Interviewer: What chemical problem does this site pose?

Designer: The target, a LysR family transcriptional regulator from Pseudomonas, mixes greasy side chains with acidic ones and exposed backbone. A binder has to cover the grease without stranding polar groups. All structures and binding changes here are computed, with no measurement to confirm them.

Interviewer: The target sequence is: MDVRHGRPNWPSYEVRTVRNEAVAVLAAPGLLAQRPVSQAADLLDCELILSEATLLKWPEWFAQQGLALPEKPYTLSFDRSYMTLEAASLGLGFALESTLLARKYLDSGALVEVAPQAFSAPVAAHHLVFPKAHSSFPRVRRFLGWMESELGHDFVF

The starting nanobody is: EVQLQASGGGLVQAGGSLRLSCAASGRTFSLYPMAWFRQAPGKEREFVTAINGSGDSTSYTDSVKGRFTISRDNAKNTVYLEMNSLKPEDTAVYYCATSNFRSSRVIPLEELYLYWGQGTQVTVSS

Computed backbone of the complex, before any changes:
Amino acid sequence: MDVRHGRPNWPSYEVRTVRNEAVAVLAAPGLLAQRPVSQAADLLDCELILSEATLLKWPEWFAQQGLALPEKPYTLSFDRSYMTLEAASLGLGFALESTLLARKYLDSGALVEVAPQAFSAPVAAHHLVFPKAHSSFPRVRRFLGWMESELGHDFVF
Amino acid sequence: EVQLQASGGGLVQAGGSLRLSCAASGRTFSLYPMAWFRQAPGKEREFVTAINGSGDSTSYTDSVKGRFTISRDNAKNTVYLEMNSLKPEDTAVYYCATSNFRSSRVIPLEELYLYWGQGTQVTVSS
């Protein structure tokens, strides 16, 4: 039994979505006070931090908003989400990251979600993966039942 | 379009009480913080109090702590300010405001509040 990240495409396995999550636009309150953002176009003139690790990157996010992001070098780029989030929390730019990964920054108030209704992009990012032949095993069924009770409607079956 | 309508102001004697209301429309109210600011004649507008979208985090400026209480009713899309033990220095136009960000903590920075009501006058006579 294995937990995998990404879009589901494992045809010889049973795939159960464990968690839907959202990618959100995140910023430190101090930066947002200097750079108010009321619409997606406002971000075109802002410092954007590139995260190589995220499923949704800034060009695709802008396309979903009906905008084109001009091609230019990012001032800051990281290959780990925690580095992107730390840089954003210091006010160095806007991050596009999972709210699950950003939880401690959101809980502390070091980061806030910008326009969560308009800017959030839901993704199905985590899946429980096991061989189809194992789906009838008693310990697998008990584990799936336990997960369903702990996760509720976030557990897609 | 986000619209905010503040009401409940008036004239009251020192030591009295008032309850202000701010009704919101045009979006999902429970996602966003609500704040009250005030501006006395000849002074800068100042933060009074705010409450986060869920209602479980509040903040108050020191001069109103223990006298003012902010609350919200997300079913009615309304935030309230209960003002007790009013003093003449509480005289001001009171504005409700909101932002387009969600935070678990209240942030008392005026620049983060993008949408403002018209205000309601509170006058406390000595």

Numbering runs sequentially along each chain, without an antibody scheme. For the first step, true or false: p.Phe101Leu in the binder's CDR3 would favor binding.

Designer: False; it's predicted to disfavor binding. Phe101 rests against target Leu32 and Val112, whereas the leucine variant finds no reliable pose. The smaller side chain may fit less well in this setting.

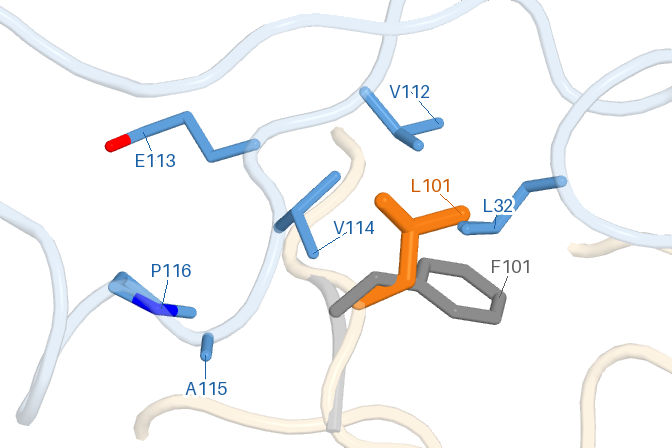
p.Phe101Leu overlaid on the earlier pose near target Leu32 and Val112, with the old side chain gray, the new orange and the target blue. Only one of the repeated predictions is pictured each time, with dashes for its possible hydrogen bonds; only those that persist from model to model count as bonds in the text.

Interviewer: What's p.Ser104Ala, also in CDR3, likely to do?

Designer: Likely enhance binding, so it joins the running best. Serine hydrogen-bonds to the backbone of target Leu106 and Asp107; alanine simply sits against Asp107. Perhaps those bonds don't repay the cost of stripping water from the hydroxyl.

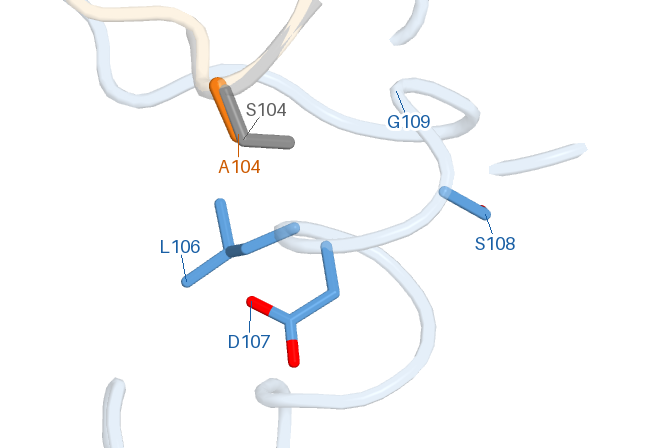
p.Ser104Ala beside target Leu106 and Asp107.

Interviewer: How would you describe the impact of p.Phe101Leu with Ala104 in place?

Designer: Strongly negative, most likely. The ring's contacts with target Leu32 and Val112 again give way to an uncertain pose, so we keep phenylalanine.

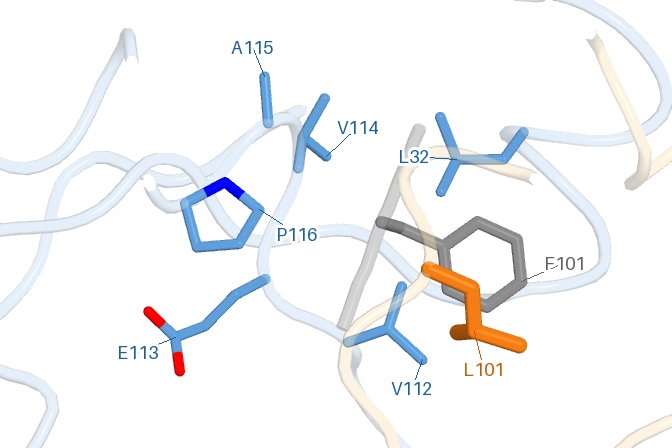
p.Phe101Leu overlaid on the earlier pose near target Leu32 and Val112.

Interviewer: Assess whether p.Arg102Gly in CDR3 damages binding.

Designer: It does; predicted binding suffers badly. Arg102 pairs backbones with target Glu113, forms a salt bridge to it, and lies against it and Pro116. Glycine yields no dependable pose, plausibly because it removes the side chain and loosens the loop.

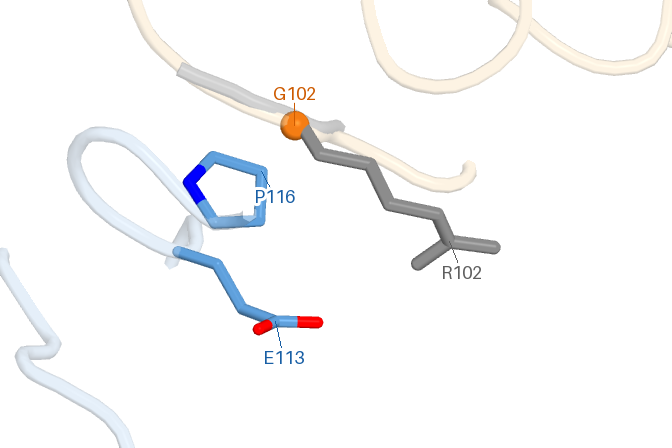
p.Arg102Gly beside target Glu113 and Pro116.

Interviewer: Claim: the CDR3 variant p.Asn100Thr binds better than the running best. Agree?

Designer: Disagree; it's predicted to bind far worse. Asn100 hydrogen-bonds to the backbone of target Val37 and Ser38, and pairs backbones with Ala115. The threonine variant has no convincing pose; its shorter, branched side chain probably can't replace the amide.

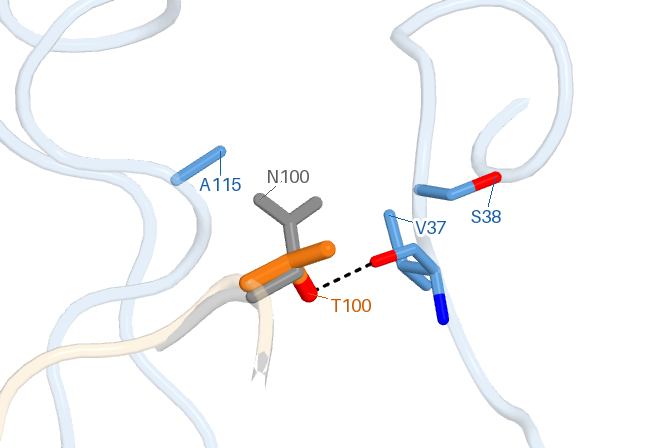
p.Asn100Thr among target Val37, Ser38 and Ala115.

Interviewer: True or false: p.Arg105Pro in CDR3 would favor binding.

Designer: True, by a large predicted margin, and it carries forward. Arginine's hydrogen bond to the backbone of target Asp107 is replaced by proline nestling against Ser108 and Gly109, at a helix end. Binder Leu114 loses contact with target Ser38. Proline restricts the backbone, which may hold the loop in a suitable shape.

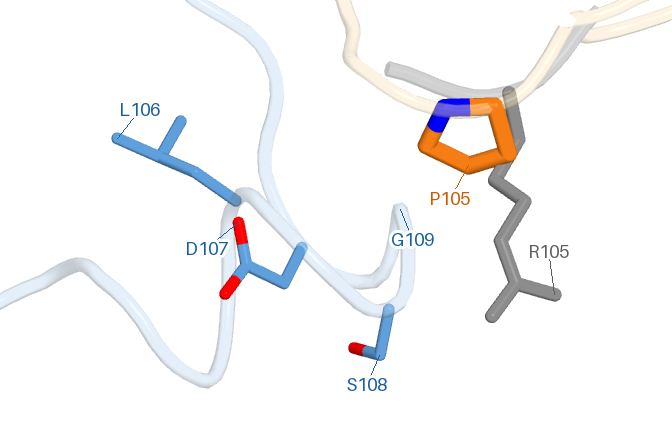
p.Arg105Pro beside target Asp107, Ser108 and Gly109.

Interviewer: What's p.Leu112Phe in CDR3 likely to do?

Designer: Likely diminish binding sharply. Binder Leu112 fits against target Pro29, Leu32 and Ala33, a hydrophobic helical patch. With phenylalanine the pose is unresolved, suggesting the ring is too bulky or the wrong shape.

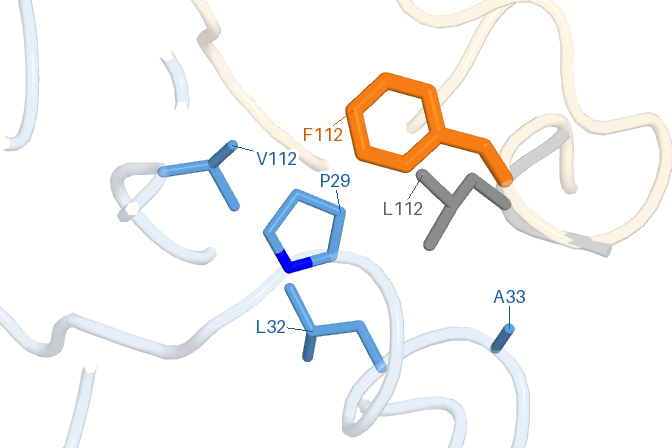
p.Leu112Phe facing target Pro29, Leu32 and Ala33.

Interviewer: How would you describe the impact of p.Leu31Phe with p.Tyr32Phe, in CDR1?

Designer: Negligible, most likely, so neither is kept. Binder residue 31 still touches target Gln117 and adds Pro116, while binder residue 32 stays on Pro116. This edge seems to tolerate different nonpolar shapes, with no evident need for the tyrosine hydroxyl.

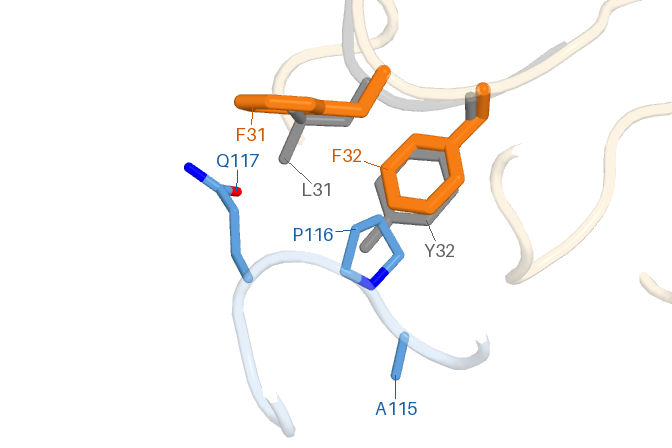
p.Leu31Phe and p.Tyr32Phe near target Pro116 and Gln117.

Interviewer: Assess whether p.Pro105Leu damages binding.

Designer: It does; modelled binding suffers severely. Proline's fit against target Ser108 and Gly109 gives way to no trustworthy pose. Leucine is nonpolar too, so proline's compactness or rigidity probably matters.

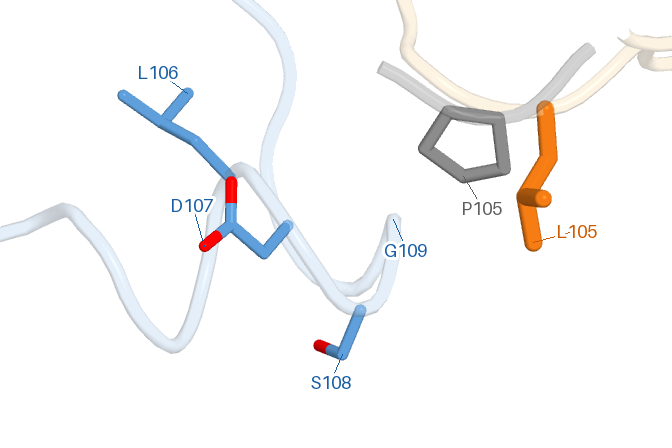
p.Pro105Leu beside target Ser108 and Gly109.

Interviewer: Claim: p.Phe101Leu with p.Ser103Met, both in CDR3, beats the running best. Agree?

Designer: Agree; it's predicted to bind far better, and both swaps stay. Leu101 keeps target Leu32 and Val112 and reaches Val114. Met103 only grazes target Val112, which serine rested against. Binder Arg102 stops lying against target Glu113, though their bonds remain, and binder Ala104 leaves target Asp107.

Interviewer: Which swap gets the credit?

Designer: We can't separate them. Leucine alone was unfavorable, but that was also before Pro105. Its fit may depend on the surrounding loop.

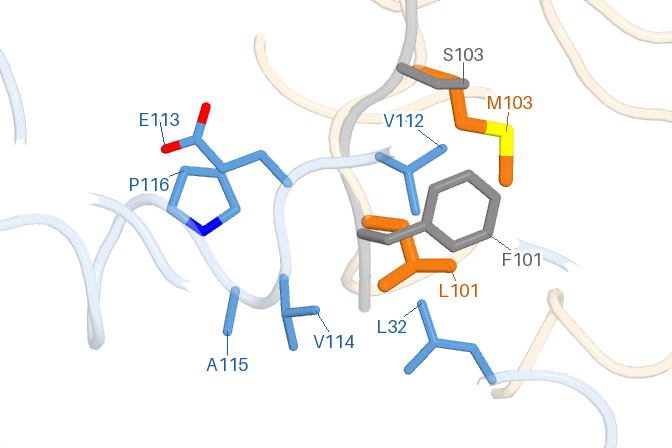
p.Phe101Leu and p.Ser103Met near target Leu32, Val112 and Val114.

Interviewer: True or false: p.Arg102Tyr with p.Glu111Ala, both in CDR3, would favor binding.

Designer: False; predicted binding is essentially unaffected, and neither is adopted. Tyrosine loses the salt bridge but keeps the backbone pairing with target Glu113, and lies against it and Pro116. Binder Ala111 touches target Ala33, as glutamate did. Ring contact may substitute for charge, though the swaps could offset each other.

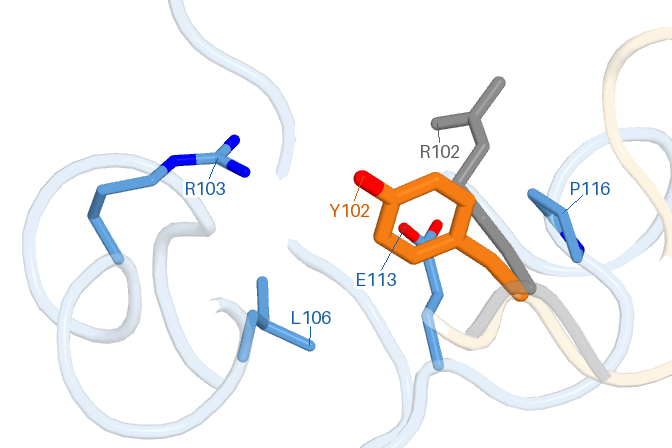
p.Arg102Tyr near target Glu113 and Pro116.

Interviewer: What's p.Leu112Trp likely to do?

Designer: Likely diminish binding greatly. Leucine's seat on target Pro29, Leu32 and Ala33 gives way to no credible pose. As with phenylalanine, the patch appears to lack room for an aromatic ring.

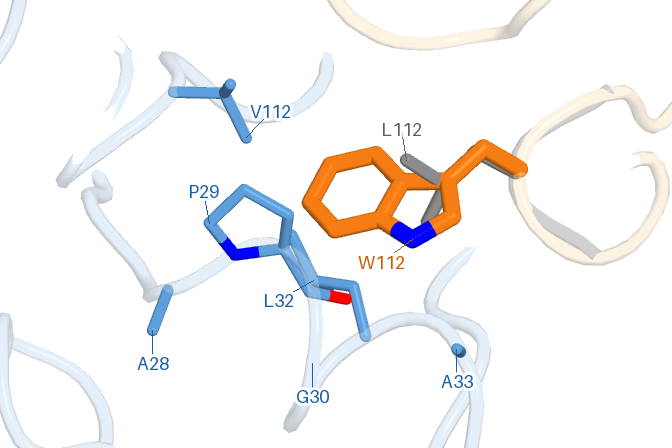
p.Leu112Trp overlaid on the earlier pose near target Pro29, Leu32 and Ala33.

Interviewer: How would you describe the impact of p.Arg102Ser with p.Leu114Phe, both in CDR3?

Designer: Very negative, most likely. Serine keeps the backbone pairing with target Glu113 and contact with Pro116, but loses the salt bridge. Binder Phe114 settles on target Pro36, which leucine only brushed. Serine may be too small to compensate as tyrosine might, but either swap could be responsible.

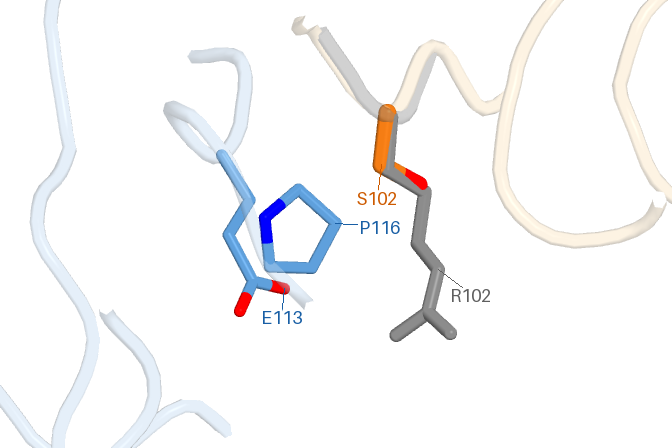
p.Arg102Ser beside target Glu113 and Pro116.

Interviewer: Assess whether p.Arg27Gln in CDR1 damages binding.

Designer: It doesn't; predicted binding is stable, and the running best stands. Both side chains merely skim target Gln117, so the charge seems unimportant. Binder Arg102 regains close contact with target Glu113, without apparent benefit.

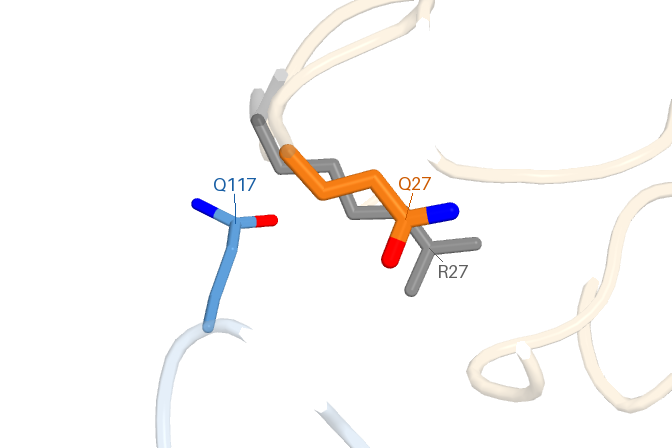
p.Arg27Gln near target Gln117.

Interviewer: Claim: p.Thr28Asn in CDR1 with p.Pro105Thr beats the running best. Agree?

Designer: Disagree; it's expected to bind worse. Thr28 hydrogen-bonds to target Gln117 through backbone and side chain, while asparagine hardly reaches it. Thr105 trades proline's contacts with target Ser108 and Gly109 for a hydrogen bond to Asp107's backbone. Binder Tyr32, Arg102 and Met103 gain contact with target Gln117, Glu113 and Val112 respectively, apparently too little to compensate. Either swap could explain the loss.

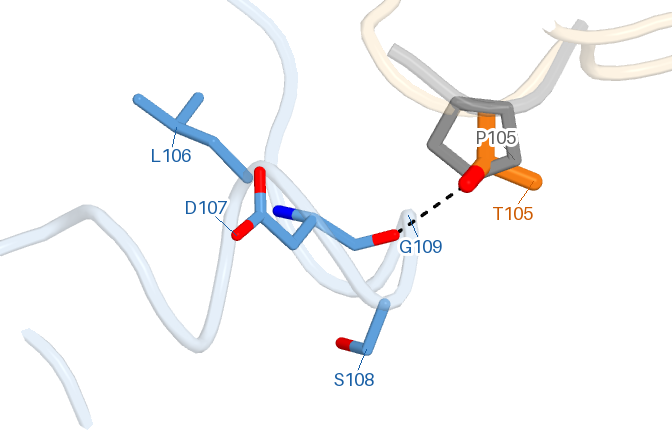
p.Pro105Thr beside target Asp107, Ser108 and Gly109.

Interviewer: True or false: p.Arg102Lys would favor binding.

Designer: False; it's predicted to disfavor binding heavily. Arginine's hold on target Glu113 and Pro116 disappears, and lysine finds no lasting partner. The pose shifts, and binder Leu31 leaves target Gln117. Positive charge alone seems insufficient; arginine's flat guanidinium group may matter.

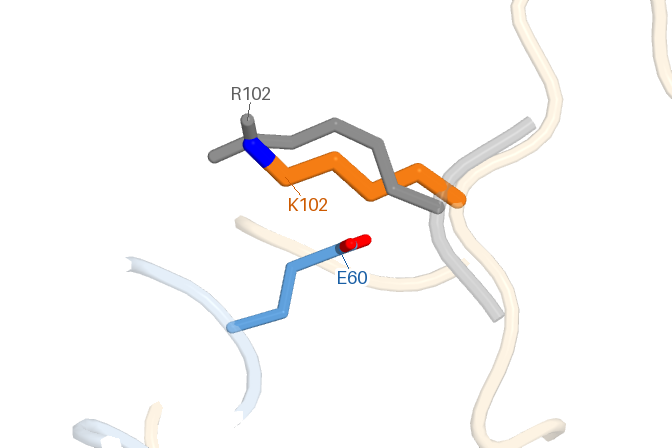
p.Arg102Lys with the old binder overlaid on the new pose, showing target Glu60.

Interviewer: Which design comes out best overall?

Designer: The one carrying p.Phe101Leu, p.Ser103Met, p.Ser104Ala and p.Arg105Pro. It has a confidently modelled interface and is predicted to bind far better than the start.

Its sequence is: EVQLQASGGGLVQAGGSLRLSCAASGRTFSLYPMAWFRQAPGKEREFVTAINGSGDSTSYTDSVKGRFTISRDNAKNTVYLEMNSLKPEDTAVYYCATSNLRMAPVIPLEELYLYWGQGTQVTVSS

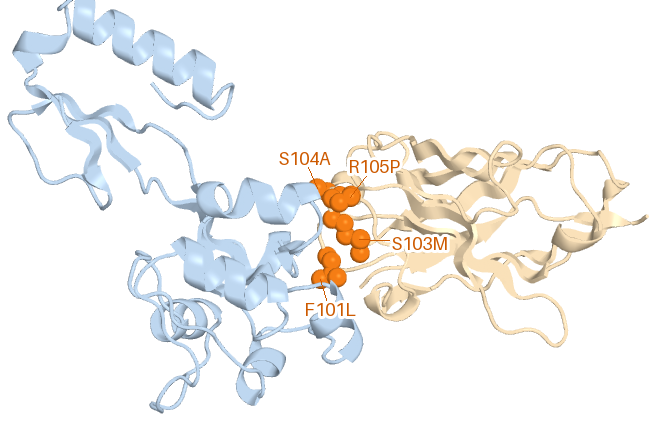
The final complex, with the target pale blue, the binder pale orange and the changed side chains as orange spheres.

Interviewer: So what does this target want from a binder?

Designer: The predictions favor a CDR3 that pairs with exposed backbone and fits the hydrophobic patches closely. That means asparagine at binder position 100, reaching target Val37 and Ala115, and arginine at 102, on target Glu113 and Pro116. Tyrosine may serve there too, though it appears only alongside another swap.

They favor alanine over serine at binder 104, proline at 105 against target Ser108 and Gly109, and leucine at 112 on target Pro29, Leu32 and Ala33. Binder 101 suits a hydrophobic side chain, with leucine favored only in the loop containing Met103 and Pro105. In CDR1, Thr28 holds target Gln117 and seems worth keeping, while 27, 31 and 32 look more forgiving.

They disfavor aromatic rings at binder 112, threonine at 100, leucine at 105, and glycine, lysine or possibly serine at 102. Here, shape appears to count for more than simply adding bulk or preserving charge.